The target is a DinB family protein from Bacteroidota. Its binding site is a surface of helices and loops where aromatic rings lie among histidines and charged side chains.

Target sequence: MKNKRPAANDYAPFYEPYVSKIESDDILSTLENTLEENLAFLKAIPAEKWDFSYADGKWTIKEILVHLLDAERIFASRAIRIARHDRTPLPGFDQDAYAPYMEANSRSIDSILEEYEAVRKSTITLYRNFNDKMWFRHGLASGTSVTTLALAYIIAGHEAHHFKVMRERYL

Starting minibinder, 79 residues: MKYFSEEDRELARKYPKKLLKSPVLASESARKNFKFIYELMQSEKPEKLLGDGISKQDYEDIFEEFREKLLEFVRKLKQ

Predicted starting complex, target first:
Amino acid sequence: MKNKRPAANDYAPFYEPYVSKIESDDILSTLENTLEENLAFLKAIPAEKWDFSYADGKWTIKEILVHLLDAERIFASRAIRIARHDRTPLPGFDQDAYAPYMEANSRSIDSILEEYEAVRKSTITLYRNFNDKMWFRHGLASGTSVTTLALAYIIAGHEAHHFKVMRERYL
Amino acid sequence: MKYFSEEDRELARKYPKKLLKSPVLASESARKNFKFIYELMQSEKPEKLLGDGISKQDYEDIFEEFREKLLEFVRKLKQ
């Protein structure tokens, strides 16, 4: 979807910090390019850093990545349902409530990298096959209206936020 | 309020309109981010504005970035 950004009412205001991280108006190319870039970045992180958090109470890199993967799957699942004209109000989710149950720190780096690539390819292939009706369809998630286009920007922007934080605070 | 100090709230109240026109918020994206953070700082119940799928760490890191931009702007106003 080239030359299209979500309008202000196409996502809840609390997603603005994510949507605003994406300057491009070609969100599909952004998802494709960030897979390549971010996978290379992750593979270059020294193994010992994956268990590092920059302050007490902050996530490790492993926890950040598993959190990103959980969120992408949930946002992509919403995109599927909305694109299929499912009008069911979709529930919210609490990422902080999930964190102690992820057990991300017991996972191998290779398992996380494998999942990262798989999840992003699944998102890319889903969105690549949307027509214009599917890209602009509205649904209801966590009590607010959202489009499938906005969900793609939220996925990309949420990732961009965390990779910026990793570069600035963890490495 | 766990996410906001009273200093943060006072700062947001003091500079809302001037900050929206500031070079620190030169991009449309930066202005939209400031508007959301400003509304959150002014809310008596910020938890009702906090979002689906956004972690505590996300908000803390976003607020620190915003605070740094706001302090930079205030510093320039004093020059």

Every structure and binding effect described here is computed, with no measurement behind it.

The binder meets the site with its second helix, its third helix and the loop between them. On helix 2, Phe36 rests on the target's Pro13 and Phe14. In the loop, Asp52 forms a salt bridge with target Arg78, while Ile54 lies against target Phe14, Tyr15 and Tyr18. Helix 3 runs past the target's Lys58, His161 and Lys21. Each design below makes substitutions in the incumbent, the best binder so far, and is compared with it.

The first design changes lysine 18 to glutamate, glutamine 57 to aspartate and aspartate 58 to serine. Lys18, on helix 1, has no lasting target contact. On helix 3, Gln57 touches target Lys58, Trp59 and Tyr170, and Asp58 hydrogen-bonds to target Tyr18 and His162. The result is a large predicted gain, and all three substitutions are kept. Asp57 lies against target Trp59, Ser58 hydrogen-bonds to target His161, and the binder shifts so that its Glu28 and Lys32 reach the target loop around Ala8. Shorter side chains may permit this new seating, though no single substitution can be credited.

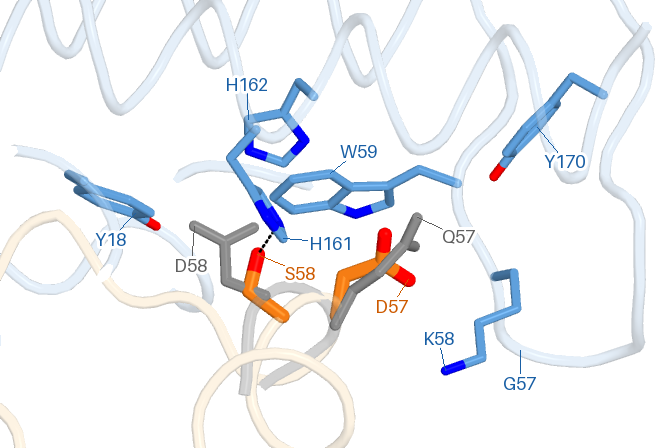
Glutamine 57 to aspartate and aspartate 58 to serine, with old side chains gray, new ones orange, and target residues including Trp59, His161 and His162 blue. Dashes in these pictures mark polar contacts in a single prediction; only those that persist from model to model count as bonds in the text.

Next come lysine 32 to serine, leucine 49 to glutamate and aspartate 57 to leucine. Lys32, on helix 2, hydrogen-bonds to the target backbone at Ala8 and Tyr11; Leu49, in the loop, grazes target Phe14; Asp57 meets target Trp59. This design scores far below the incumbent. Leu57 still touches Trp59, but the binder moves, Ser32 lands on target Glu16, and Glu28 releases target Ala8 and Asn9. Losing hold of that loop is a plausible cause.

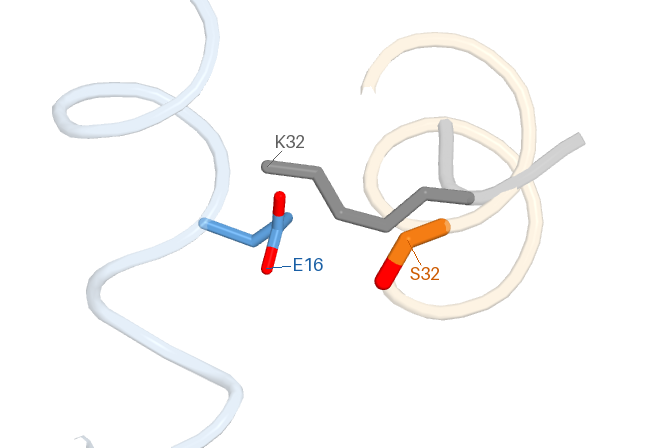
Lysine 32 to serine near target Glu16, with the earlier binder superimposed on the variant's pose.

Another design combines lysine 32 to glutamine, lysine 56 to arginine and aspartate 61 to glutamate. Lys32 holds the target's Ala8 loop, while on helix 3 Lys56 contacts target Asp96 and Asp61 pairs with target Arg169. The combination is predicted to be severely damaging. The model cannot place the binder reliably, so there are no new contacts to explain the loss.

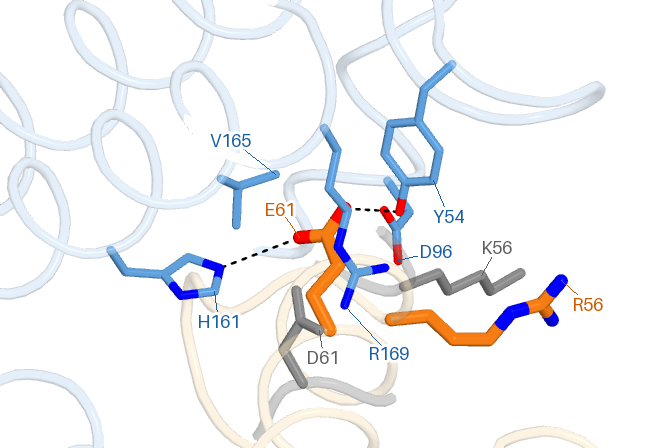
Aspartate 61 to glutamate and lysine 56 to arginine, with target Asp96, His161 and Arg169.

Asparagine 33 to phenylalanine and phenylalanine 36 to tryptophan, both on helix 2, accompany leucine 49 to isoleucine. Asn33 touches target Glu16, Phe36 covers target Pro13 and Phe14, and Leu49 skims that same Phe14. By the model, this design is less likely to bind. Phe33 spreads across target Phe14, Glu16 and Pro17, Trp36 keeps the old partners, and Ile49 makes no lasting contact. The extra bulk may unsettle helix 2, where Glu28 and Lys32 lose some earlier contacts even as others form.

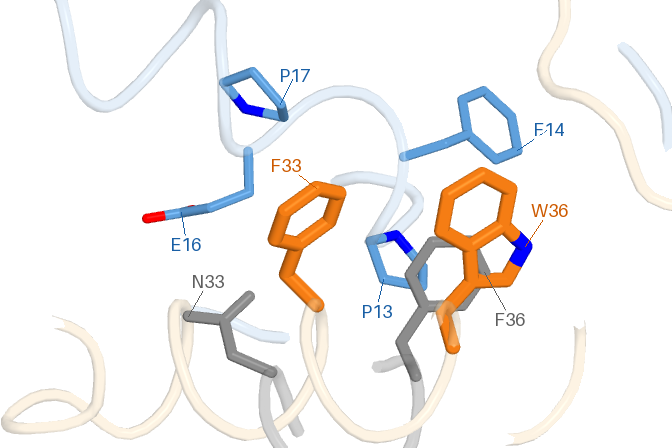
Asparagine 33 to phenylalanine and phenylalanine 36 to tryptophan, beside target Pro13, Phe14, Glu16 and Pro17.

A single substitution follows, glycine 53 to aspartate. This loop glycine hydrogen-bonds through its backbone to target Tyr18 and Gln95. The predicted loss is large, and no dependable binding arrangement emerges. Glycine fits tight spaces and adopts backbone angles that other residues resist, and the loop probably needs one or both properties.

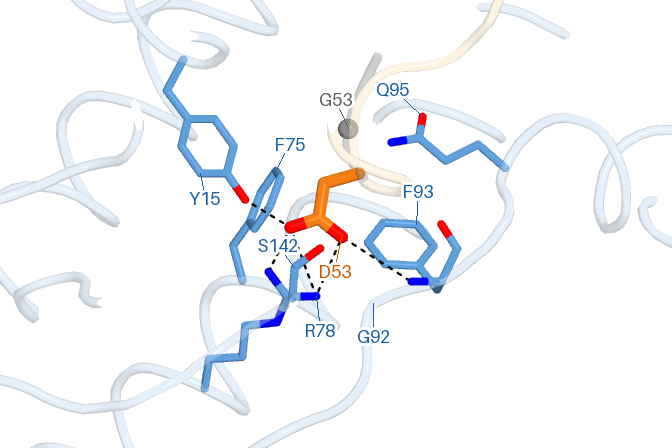
Glycine 53 to aspartate, among target residues including Tyr15, Arg78, Phe93 and Gln95.

Lysine 56 to arginine is now tried alone. Lys56 lies against target Asp96 and hydrogen-bonds to it through its own backbone. The substitution is predicted to be advantageous and joins the incumbent. Arg56 keeps the backbone bond, while nearby the binder's Glu60 gains a salt bridge with target Lys58 and its Ile62 meets target His161. Arginine adds no contact of its own, so any benefit seems indirect.

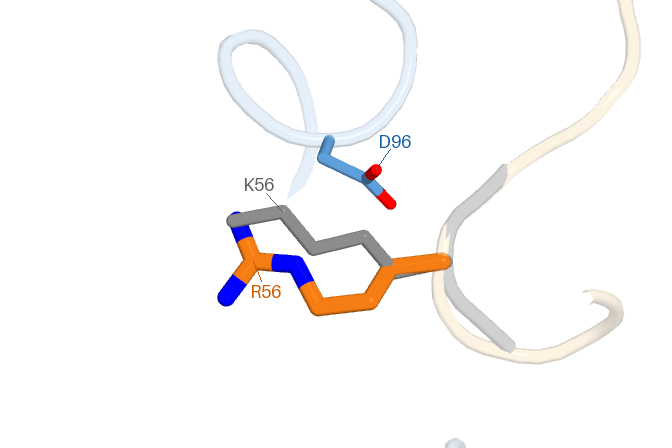
Lysine 56 to arginine beside target Asp96.

The next design changes glutamate 28 to aspartate, lysine 32 to leucine and aspartate 52 to lysine. Glu28 and Lys32 hold the target's Ala8 loop, and Asp52 pairs with target Arg78 while hydrogen-bonding to target Tyr15, Ser142 and the Phe93 backbone. The set is predicted to be strongly deleterious, leaving the binder's position uncertain. A positive charge facing Arg78 is a likely problem, although the helix 2 changes may contribute.

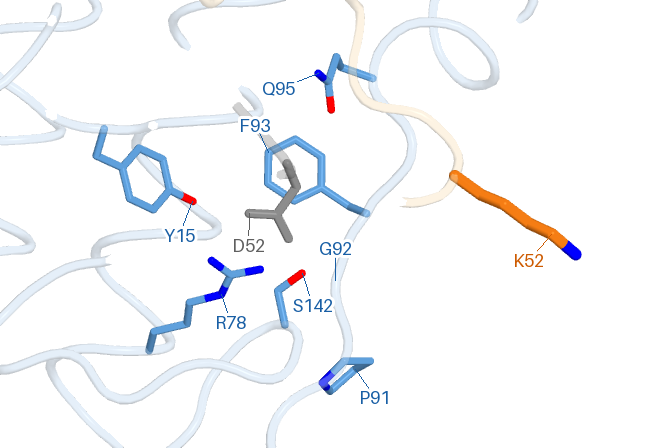
Aspartate 52 to lysine near target Tyr15, Arg78 and Ser142, with the variant superimposed on the earlier design's pose.

Lysine 32 to asparagine comes with glycine 53 to serine and serine 58 to alanine. Lys32 bonds to the target backbone at Ala8 and Tyr11, Gly53 to target Tyr18 and Gln95, and Ser58 to target His161. The model finds this design far less likely to bind and gives it no reliable placement. That fits a need for glycine at 53, but shortening residue 32 and removing the hydroxyl at 58 could also matter.

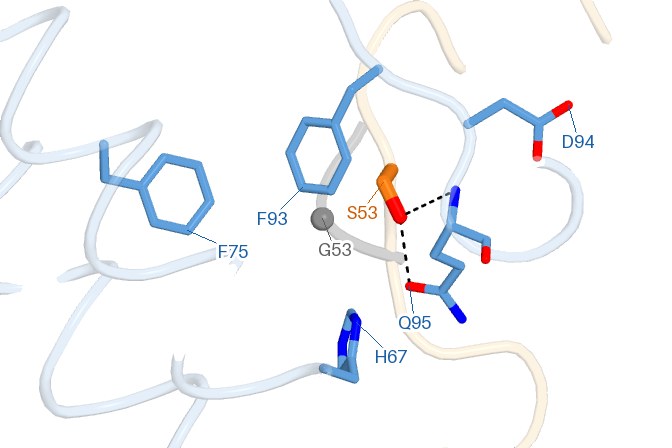
Glycine 53 to serine, with target His67, Phe75, Phe93 and Gln95.

On helix 2, the next substitution is serine 29 to arginine. Ser29 only brushes target Ala8. This brings a predicted gain, and Arg29 is carried forward. It lies against Ala8 and hydrogen-bonds to target Tyr11 and the backbone of target Pro6. Its length probably brings hydrogen-bond donors to partners that serine cannot reach.

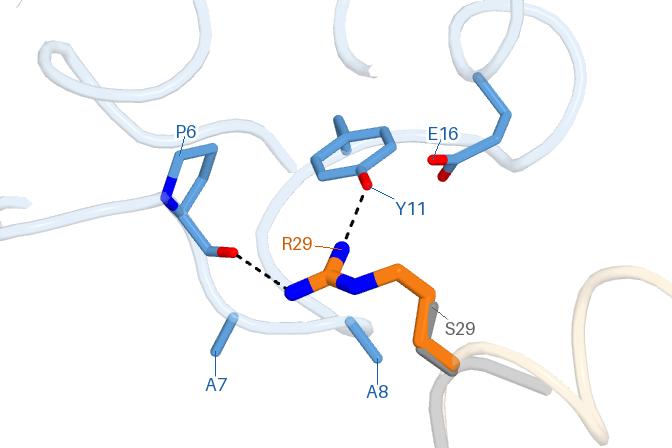
Serine 29 to arginine, with target Pro6, Ala8, Tyr11 and Glu16.

Arginine 29 to serine, aspartate 57 to glutamine and serine 58 to aspartate restore three starting residues. Arg29 holds the target's Ala8 loop, Asp57 bonds with target Lys58 and Trp59, and Ser58 with target His161. The design scores far below the incumbent. Ser29 hydrogen-bonds to target Glu16, Gln57 regains target Tyr170, and Asp58 bonds to target Tyr18, His158 and His162, yet the binder's Glu28 loses the Ala8 loop. Overall seating may matter more than these local hydrogen bonds.

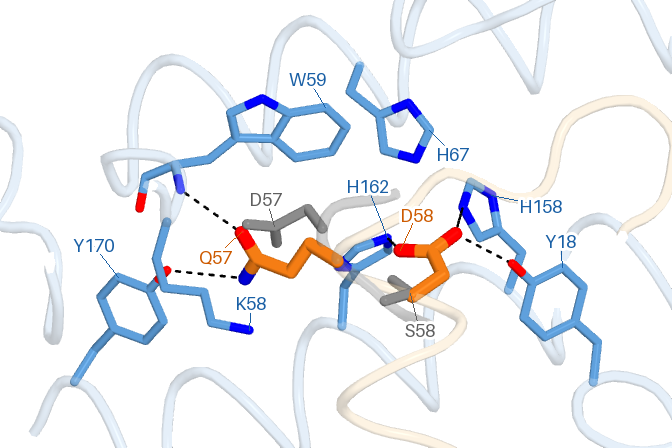
Aspartate 57 to glutamine and serine 58 to aspartate, with target Tyr18, Trp59, His158, His162 and Tyr170.

Arginine 56 to lysine is another reversal, at the residue touching target Asp96. It is predicted to be neutral, and the incumbent keeps Arg56. Lysine makes the same contacts with Asp96, including a backbone hydrogen bond that either residue can supply. The contacts do not explain why arginine was favored earlier.

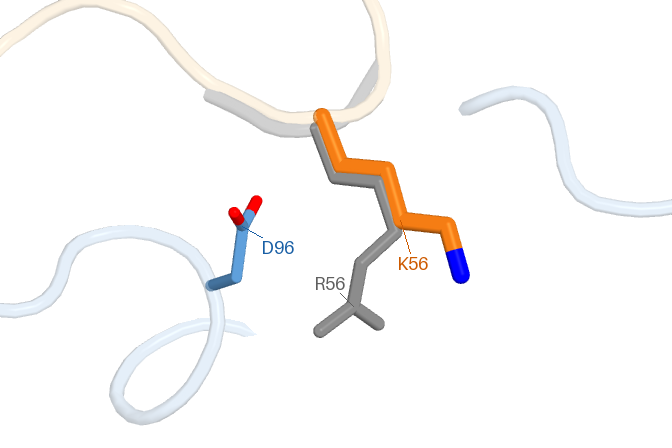
Arginine 56 to lysine beside target Asp96.

Further along helix 3 comes phenylalanine 66 to aspartate. The Phe66 ring sits against target Phe14 and Pro17. A large predicted loss follows, with no trustworthy model of the complex. Aspartate removes a broad nonpolar surface and puts a charge by a hydrophobic patch, which probably makes that patch costly to bury.

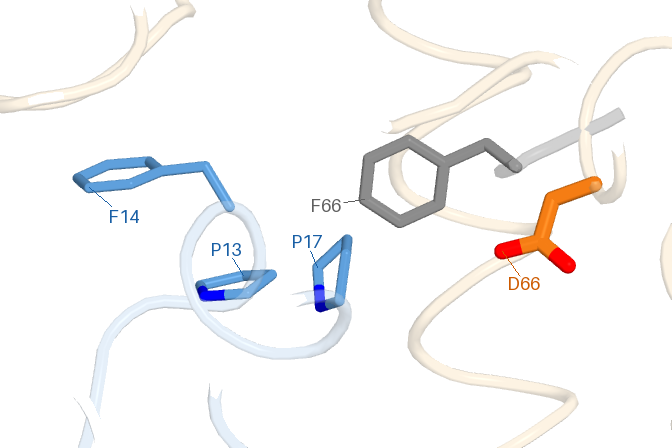
Phenylalanine 66 to aspartate, with target Pro13, Phe14 and Pro17.

Asparagine 33 to aspartate is then combined with aspartate 52 to serine and serine 55 to lysine. Asn33 touches target Glu16, Asp52 makes its polar network around target Arg78, and Ser55, in the loop, rests on target Trp59. Together they are predicted to be highly damaging, and the binder finds no clear position. Serine cannot replace the salt bridge, though repulsion from Glu16 or crowding at Trp59 might share the blame.

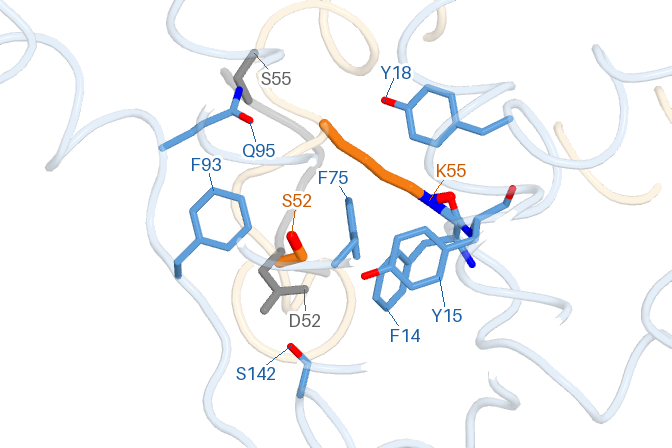
Aspartate 52 to serine and serine 55 to lysine, with target residues including Tyr15, Phe93 and Ser142.

The following design makes proline 16 to lysine, lysine 21 to glutamate and arginine 56 to lysine. The binder's Pro16 and Lys21 lie on helix 1 without lasting target contacts, and Arg56 touches target Asp96. This design is predicted to be beneficial and becomes the incumbent. Lys56 keeps the same contacts, and neither new helix 1 residue engages the target. The binder's Arg29 trades its bonds to target Pro6 and Tyr11 for a salt bridge with target Glu16, while nearing the like charge of target Arg5. Since the change at 56 was neutral alone, the helix 1 pair probably matters, for reasons the contacts leave unclear.

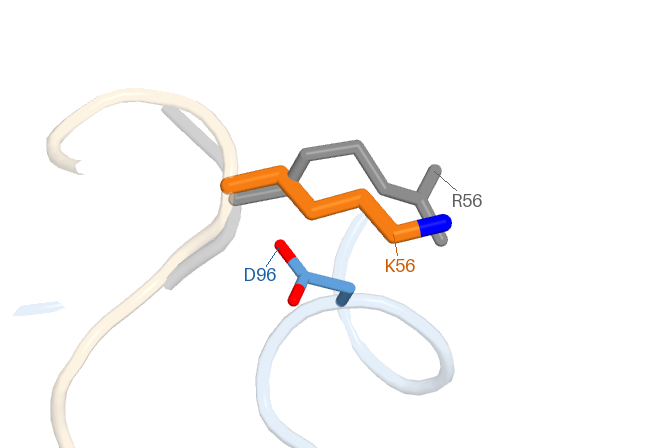
Arginine 56 to lysine in this design, with target Asp96.

Lysine 32 to tyrosine is tried with tyrosine 59 to alanine and glutamate 60 to serine. Lys32 now hydrogen-bonds to target Asn9 and the Ala8 backbone; on helix 3, Tyr59 has no regular target partner and Glu60 pairs with target Lys58. The design scores below the incumbent. Tyr32 still lies on target Ala8 and Pro13 but lacks the hydrogen bonds, Ala59 stays out of contact, and Ser60 hardly reaches Lys58. The missing polar interactions plausibly account for the loss.

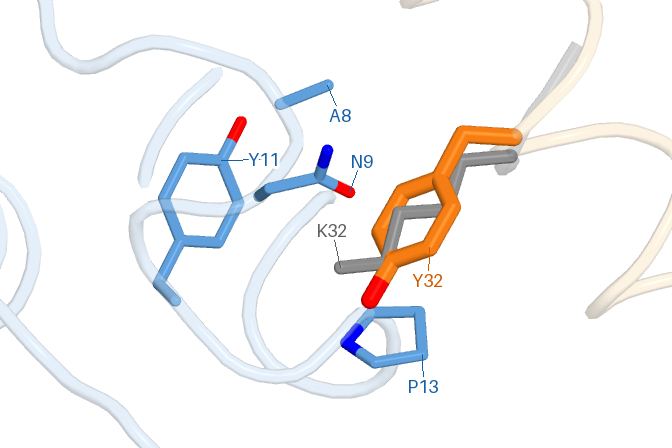
Lysine 32 to tyrosine, with target Ala8, Asn9, Tyr11 and Pro13.

Another design brings arginine 29 to tyrosine, aspartate 57 to tyrosine and glutamate 60 to proline. Arg29 and Glu60 form salt bridges with target Glu16 and Lys58, respectively, and Asp57 bonds with target Lys58 and Trp59. The outcome is a predicted loss. Tyr29 reaches target Pro6 through Ala8, and Tyr57 extends to target His162, Val165 and Tyr170, but both salt bridges disappear. The added aromatic contact may not repay them, and proline may also strain helix 3.

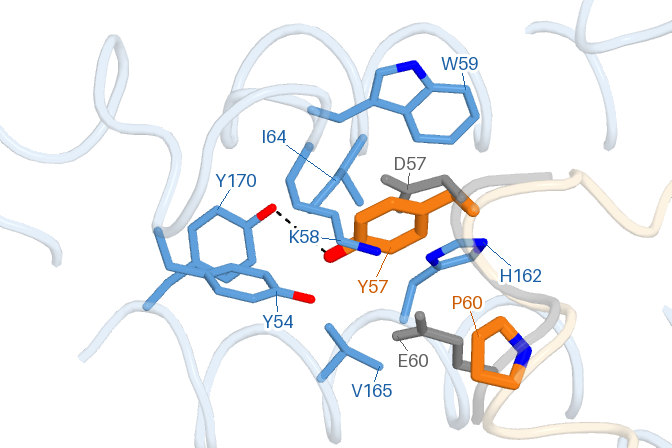
Aspartate 57 to tyrosine and glutamate 60 to proline, with target Lys58, Trp59, His162, Val165 and Tyr170.

Glycine 51 to leucine is grouped with aspartate 52 to phenylalanine and glutamate 60 to asparagine. In the loop, Gly51 lightly touches target Phe14 and Asp52 pairs with target Arg78, while Glu60 pairs with target Lys58. By the model, binding is far less likely, and the arrangement of the complex is unresolved. Phenylalanine cannot reproduce the polar bonds of the aspartate side chain, a likely cause that cannot be separated from the other two substitutions.

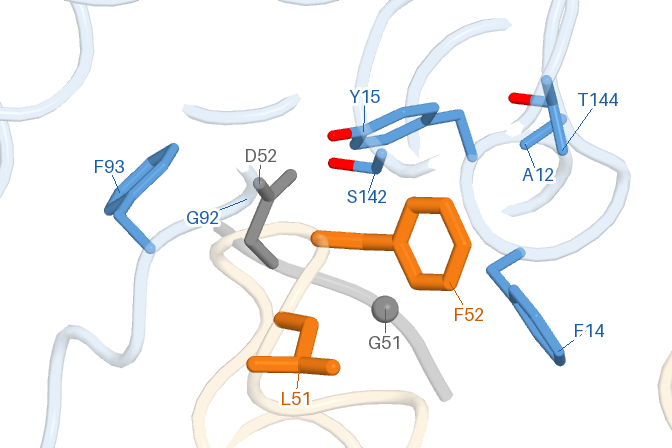
Aspartate 52 to phenylalanine and glycine 51 to leucine, with target Phe14, Tyr15, Phe93 and Ser142.

The best design overall is the incumbent established when Lys16 and Glu21 were introduced. It differs from the start by proline 16 to lysine, lysine 18 to glutamate, lysine 21 to glutamate, serine 29 to arginine, glutamine 57 to aspartate and aspartate 58 to serine. It scores far above the starting binder, and its interface is predicted with confidence.

Final sequence: MKYFSEEDRELARKYKKELLESPVLASERARKNFKFIYELMQSEKPEKLLGDGISKDSYEDIFEEFREKLLEFVRKLKQ

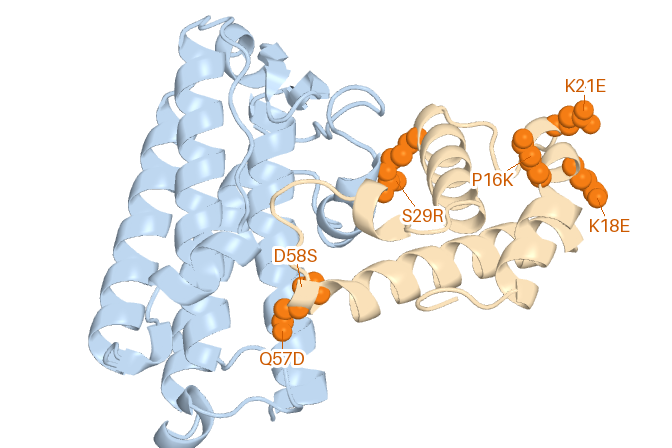
The whole final complex, with the target pale blue, the binder pale orange and side chains that differ from the start shown as orange spheres.

Against this target, the predictions favor a binder loop with aspartate at 52, facing target Arg78, Tyr15 and Ser142, and glycine at 53. Every design replacing either brings a large predicted loss, although only the glycine is tested alone. They also favor nonpolar cover for target Pro13, Phe14 and Pro17, supplied by the binder's Phe36, Ile54, Ile62 and Phe66, with the most direct evidence for Phe66.

On helix 2, the model prefers long, positive side chains at 29 and 32, within reach of the target's Ala8 loop and Glu16. On helix 3, it prefers the compact polar pair Asp57 and Ser58, accepts lysine or arginine at 56, and retains acids at 60, 61 and 65 opposite target Lys58, Arg169 and Lys21. The predictions argue against disturbing binder positions 52 and 53, putting an acid at 66, or trading hydrogen bonds and salt bridges for aromatic bulk.